Researcher: The target is the transcriptional regulator MntR from Geovibrio: MNAVNSAPLTPSQENYLEWVYRFSENGEVRVSDIAKKLGVSLPSVSRAVSTLAKMGLLTHESYGKIGMTAEGRTVGKSIVRRDKCLTKLLVDILGMEPEEADPEVHRLEHLISGRVLPRLEILVHYAVSDPVWLERLHRQINDGAEGKTEESSFGIGETPIHKGAVVEKRNK

The starting design is a 64-residue minibinder: GPRSDEEKRELKRARIELLIALLIYMLAAADARESGNDEESRRDLRRARNLYLSARRRYLRASQ

Predicted complex (target, then binder):
């Protein structure tokens, strides 16, 4: 069987599918609801829904309603999982204001692969369950921003890997 | 001299973005090591590296 993968979803397509999924948890989803949420035109939403429908993820329904297939719900749920993890990282762990975090989540979501996400989720889980460590992190972020930088807290100006590093473990 | 409140906010944001980029880069590197450096992990690593370099430039400018 040819497993010719359709191209991965674009950032825009993921965003549409995410919000259709989120709204579907609360009832019917309409083209107008998505347009308002995303700040885009009704024709833009209709075109995106049609494309996602051809991909087997959404359905056009009567009266401007949008349905989801079983596959669409599965994919939408996984996008929401990724977005929730990134939101916790940015807001709860790194102290970003929620309104500032939202655009960053959408920018970063394309960089978090399905293989990296579980590692990130484990890190986020442990970070939120260690309030002493978290408080120290917040202090480091805030002190660095105010110019209290006597200790180079993260070594950001130098990489740990020296140029021309000796490959000593191979011996001669 | 002392930074304005706006400049302090910009520096804090840039520092947070740099920390995020560095974290993603380290996780992508860990994935590449475990996956045998396959094409997908190399692609993820290149994207993460570019994010890190961009975030580092923005941080250095904000910190001047």

How does it sit?

Modeller: It has no reliably placed pose. All structures and outcomes here are computed, not measured.

Researcher: With phenylalanine in place of the binder's Leu27 and methionine in place of Leu51, where does the mutant land?

Modeller: Below the starting design, which remains the running best. Neither has a trustworthy pose, so contacts cannot explain the drop.

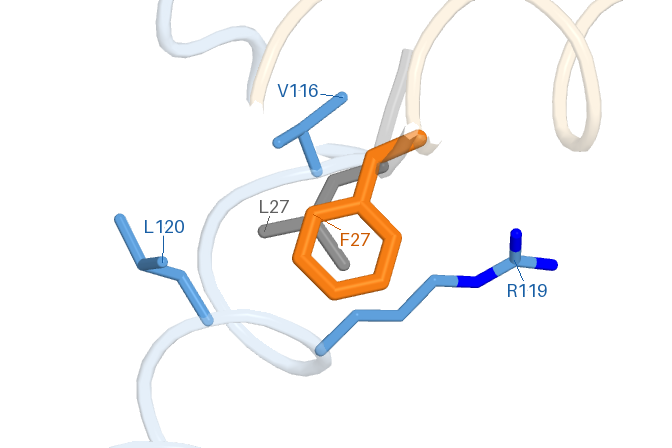
Phenylalanine at 27 with target Val116, Arg119 and Leu120 (old side chain gray, new orange, target blue). Dashes in these pictures mark polar contacts in a single prediction; the text follows the consensus of the predictions, so the two can differ.

Researcher: Glutamine in place of Glu17 and tyrosine in place of Leu51: tighter, looser or the same?

Modeller: Predicted tighter, and both carry forward. A pose emerges, with Tyr51 on the second helix against the target's Leu108 and Leu111, and Gln17 on the first grazing its Arg107. A ring suits those leucines, but neither replacement is tested alone.

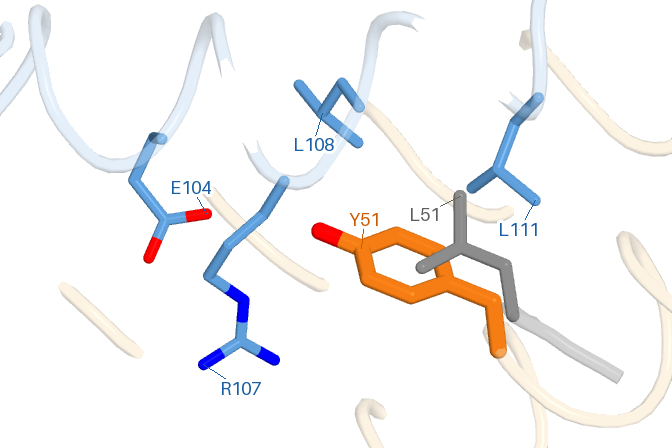
Tyrosine at 51 with target Leu108 and Leu111.

Researcher: Do tyrosine in place of Arg47 and alanine in place of Tyr51 affect binding?

Modeller: Yes, they weaken predicted binding greatly, and the pose becomes uncertain. Arg47 only brushes the target's His110 and Leu111, so losing Tyr51's packing is the likelier cause.

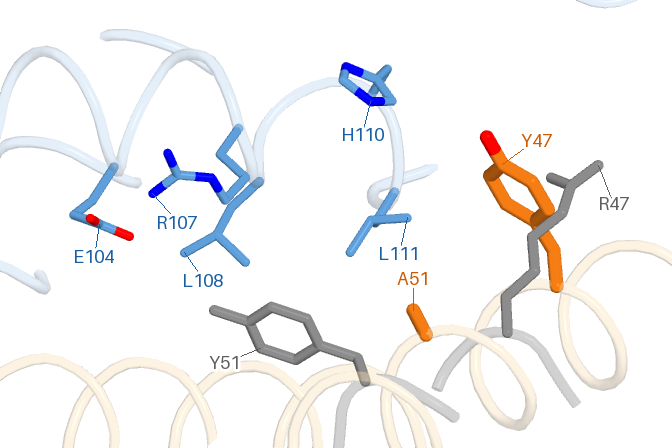
Tyrosine at 47 and alanine at 51 with target Leu108, His110 and Leu111.

Researcher: With phenylalanine in place of Asp31 and leucine in place of Glu34, is affinity lost?

Modeller: Yes, predicted affinity falls sharply, leaving no dependable pose. These first-helix acids form salt bridges with the target's Arg115 and Arg119 respectively, which hydrophobic side chains cannot do.

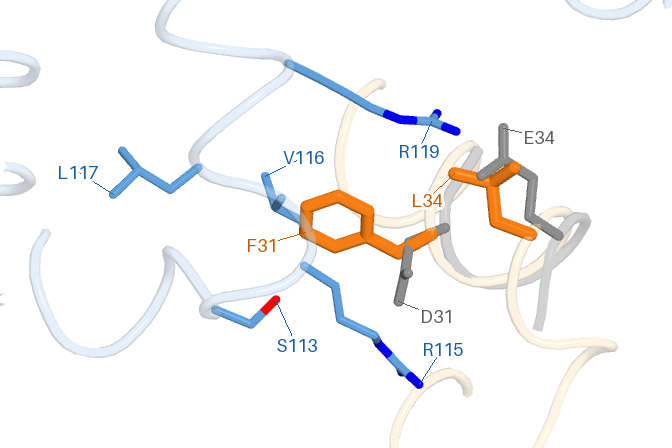
Phenylalanine at 31 and leucine at 34, overlaid on the earlier pose, with target Arg115 and Arg119.

Researcher: Do glycine in place of Ile16 and methionine in place of Leu60 make a weaker binder?

Modeller: Yes, far weaker in the model, with no settled pose. Ile16 nestles against the target's Leu94, Met96 and Ile141, while Leu60 merely skims its Ile156. Glycine removes that packing and may loosen the helix.

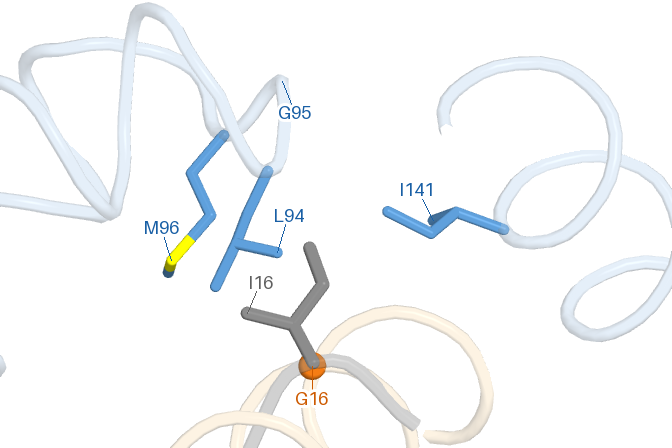
Glycine at 16 with target Leu94, Met96 and Ile141.

Researcher: Where do isoleucine in place of Arg33 and isoleucine in place of Asp38 land?

Modeller: Below the running best. Position 33 has no lasting contact either way, but Asp38, in the loop, gives up its salt bridge with the target's Arg115, plausibly the main cost. The pose shifts, and the binder's Tyr59 leaves the target's Ile156.

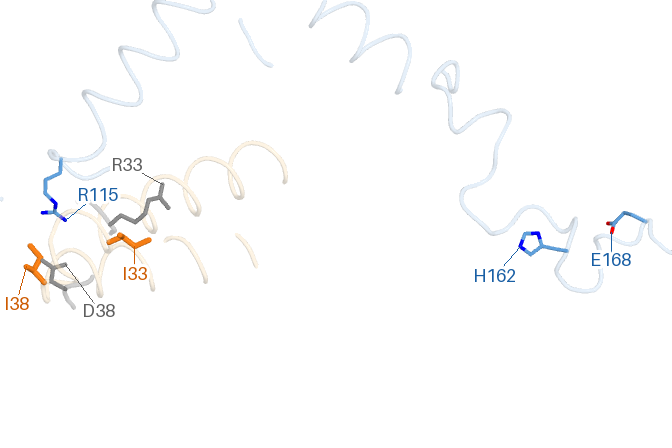
Isoleucines at 33 and 38 with target Arg115 and His162.

Researcher: Your verdict on isoleucine in place of Arg47 and leucine in place of Tyr51?

Modeller: About the same predicted binding, so neither is kept. Both rest on the target's Leu111, perhaps offsetting the loss of Tyr51's contact with Leu108 and Ile24's with Leu111. This patch apparently accepts aliphatic bulk too.

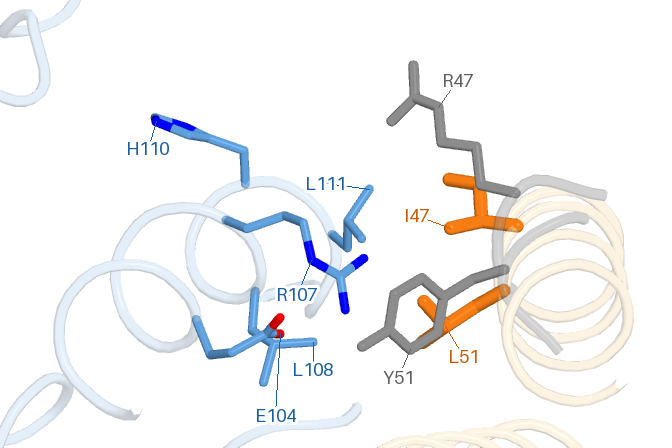
Isoleucine at 47 and leucine at 51 with target Leu108 and Leu111.

Researcher: Do lysine in place of Leu19 and tryptophan in place of Asp31 change anything?

Modeller: Yes, modelled binding is much weaker and the pose unresolved. Leu19 lies against the target's Ile141 and Phe154, poor company for a charge, and tryptophan cannot replace the salt bridge to its Arg115. Either could be responsible.

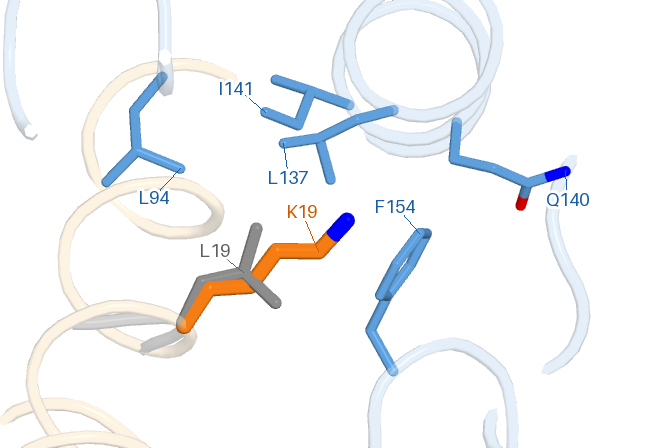
Lysine at 19, overlaid on the earlier pose, with target Ile141 and Phe154.

Researcher: Do glutamine in place of Leu11 and arginine in place of Leu19 cost affinity?

Modeller: Yes, a large predicted loss, again without a reliable pose. Leu11's packing against the target's Ala145 is forfeited, and position 19 again brings charge to a hydrophobic patch, a likely shared problem.

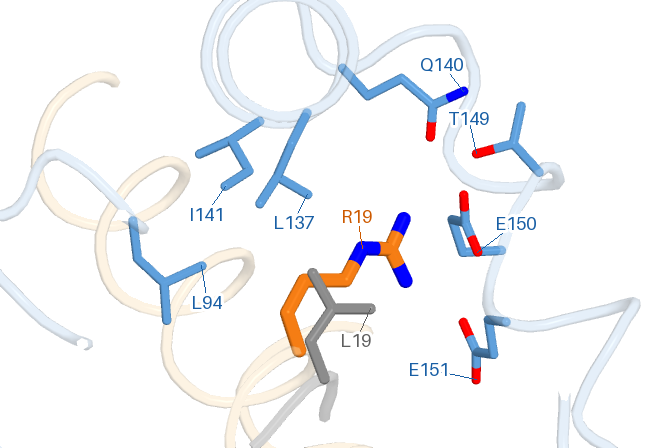
Arginine at 19 with target Leu94, Leu137 and Ile141.

Researcher: Is the binder weaker with asparagine in place of Arg15?

Modeller: Yes, predicted weaker. Arg15 leans on the target's Ile141 and Gly144 and hydrogen-bonds to the backbone of Gln140 and Ile141. The shorter asparagine loses those bonds and hardly reaches the surface; a new hydrogen bond from the binder's Lys12 to the target's Asn142 evidently cannot compensate.

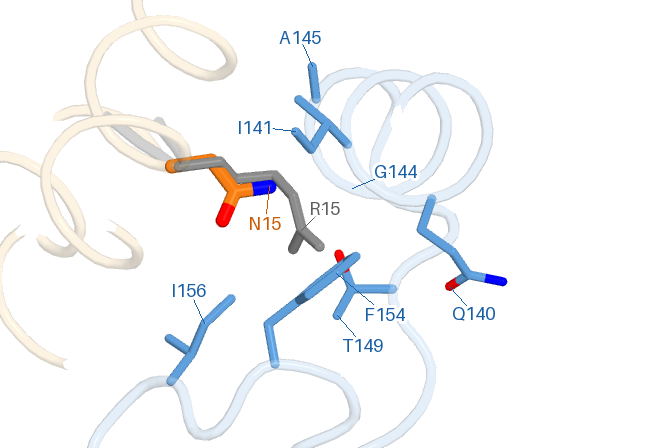
Asparagine at 15 with target Gln140, Ile141 and Gly144.

Researcher: Where does lysine in place of Arg33 land?

Modeller: On par with the running best, which stands. Both are positive, and neither holds a steady target contact.

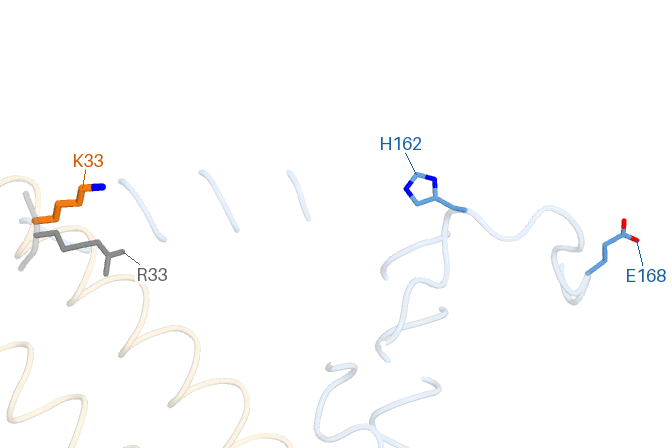
Lysine at 33 with target His162 and Glu168.

Researcher: Tyrosine in place of Leu18 and arginine in place of Ala30: tighter or looser?

Modeller: Predicted tighter, and both are kept, though the local contacts hardly explain it. Leu18's packing against the target's Ile156 becomes a light touch along Phe154 to Ile156. Arg30 presses on the target's Arg119 despite their like charges, where alanine only grazed it. Elsewhere, contacts are both gained and lost.

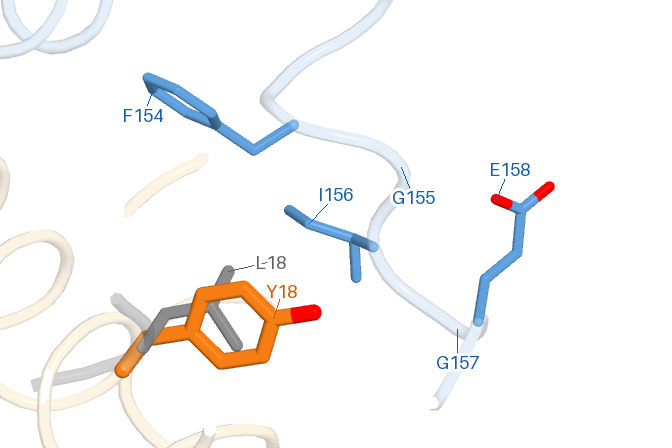
Tyrosine at 18 with target Phe154, Gly155 and Ile156.

Researcher: Does isoleucine in place of Leu60 do anything?

Modeller: Not really; it is predicted neutral and is not kept. Leu60 now packs against the target's Ile156, and isoleucine lets go, suggesting that contact is dispensable.

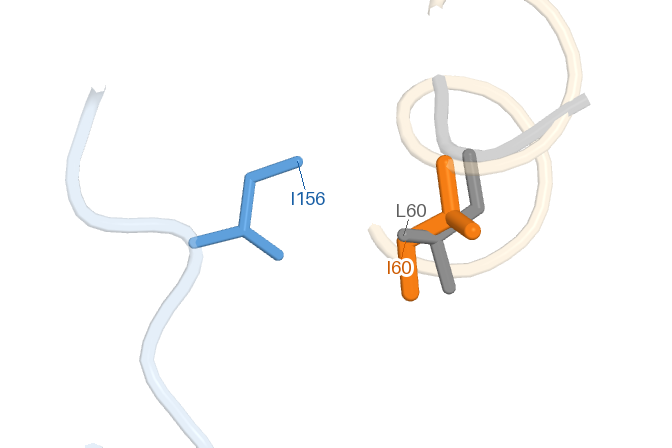
Isoleucine at 60 with target Ile156.

Researcher: Does isoleucine in place of Tyr59 lose affinity?

Modeller: No, predicted affinity is preserved, and the running best stays. Isoleucine keeps tyrosine's contact with the target's Ile156 and adds Phe154, so the ring seems optional.

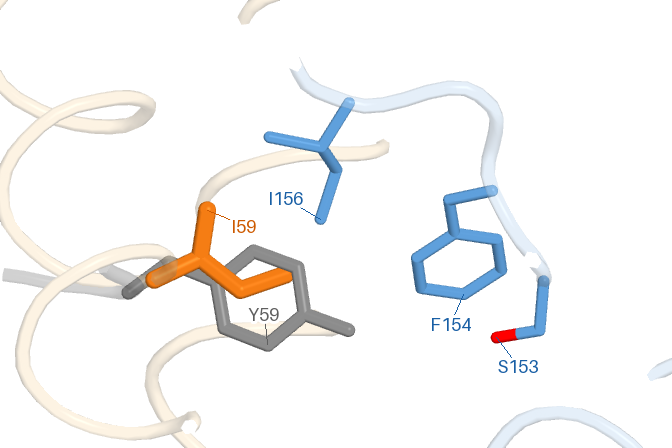
Isoleucine at 59 with target Phe154 and Ile156.

Researcher: Does isoleucine in place of Arg15 make a weaker binder?

Modeller: Not weaker; predicted stronger, and it carries forward. Arginine's hydrogen bond, by now to the target's Gly144 backbone, disappears, but packing against Ile141, Gly144 and Phe154 remains, and the binder's Leu11 also reaches Gly144. Given the asparagine result, nonpolar packing seems to matter more here than hydrogen bonding.

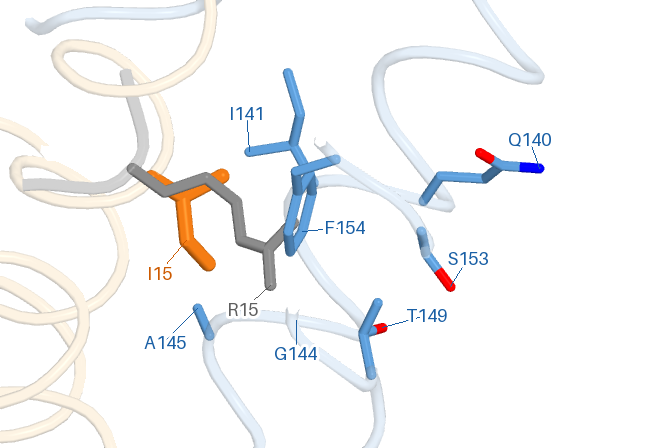
Isoleucine at 15 with target Ile141, Gly144 and Phe154.

Researcher: Where do alanine in place of Ile20 and tyrosine in place of Arg49 land?

Modeller: Above the running best, which they replace. Ile20 packs against the target's Leu89, Leu90 and Leu108; alanine just touches these and Leu94. Tyr49 brushes the target's Val167, whereas arginine has no steady partner. A smaller residue at 20 may let the helix reseat, as the binder's Leu27 gains Leu123 while Leu23 loses it, but neither replacement is isolated.

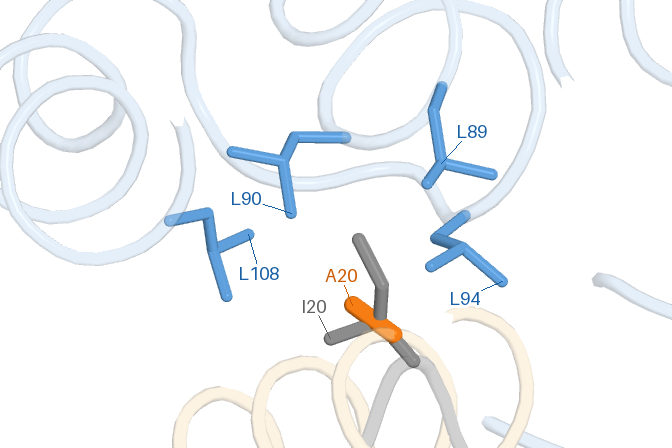
Alanine at 20 with target Leu89, Leu90, Leu94 and Leu108.

Researcher: Your verdict on phenylalanine in place of Ala28 and isoleucine in place of Ala48?

Modeller: The same predicted binding, so neither stays. Both alanines make only glancing contact, while Phe28 covers the target's Ile112, Ser113 and Val116, and Ile48 its Leu111. However, the binder's Leu23 loses Leu120 and Tyr51 loses Arg107, possibly cancelling the gain.

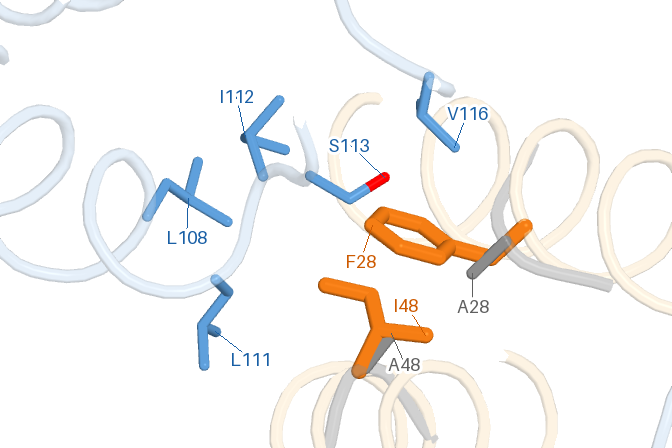
Phenylalanine at 28 and isoleucine at 48 with target Leu111, Ile112 and Val116.

Researcher: Do tyrosine in place of Ile16 and glycine in place of Ala20 affect binding?

Modeller: Yes, they greatly weaken predicted binding. Tyr16 keeps isoleucine's contacts with the target's Leu94, Gly95 and Met96, adding Ile141 and a hydrogen bond to Gly95's backbone. Gly20, though, retains only a faint touch on Leu94. Glycine may destabilize the helix, or tyrosine may be too bulky.

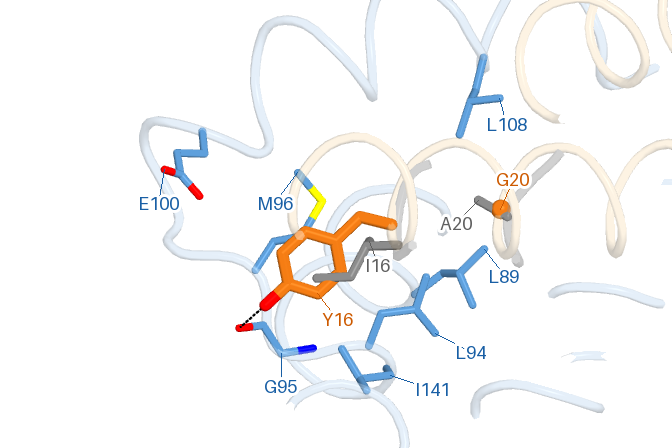
Tyrosine at 16 and glycine at 20 with target Leu94, Gly95 and Met96.

Researcher: Which design is best overall?

Modeller: The one carrying Ile15, Gln17, Tyr18, Ala20, Arg30, Tyr49 and Tyr51. It ranks far above the start, with a confidently predicted interface: GPRSDEEKRELKRAIIQYLAALLIYMLAARDARESGNDEESRRDLRRAYNYYLSARRRYLRASQ

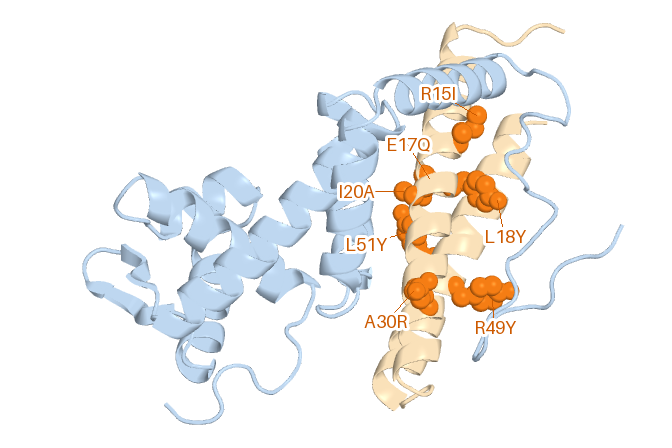
The final complex, target pale blue and binder pale orange, with changed side chains as orange spheres.

Researcher: What does this target want from a binder?

Modeller: The predictions favor a hydrophobic face on the first helix. The binder's Ile15, Ile16 and Leu19 cover the target's Leu94, Met96, Ile141 and Phe154, while Leu23, Ile24 and Leu27 extend across its Leu89, Leu108, Val116 and Leu120, and alanine suffices at 20. On the second helix, they favor bulk around 51, where tyrosine meets the target's Leu108 and Leu111 and hydrogen-bonds to Glu104. They also favor acids at 31, 34 and 38, facing the target's Arg115 and Arg119. Positions 33, 59 and 60 tolerate the lysine or isoleucine tried singly there.

They disfavor asparagine at 15 and, judging from paired replacements, positive charge at 19, glycine at 16 or 20, alanine at 51, and hydrophobic residues in place of those acids.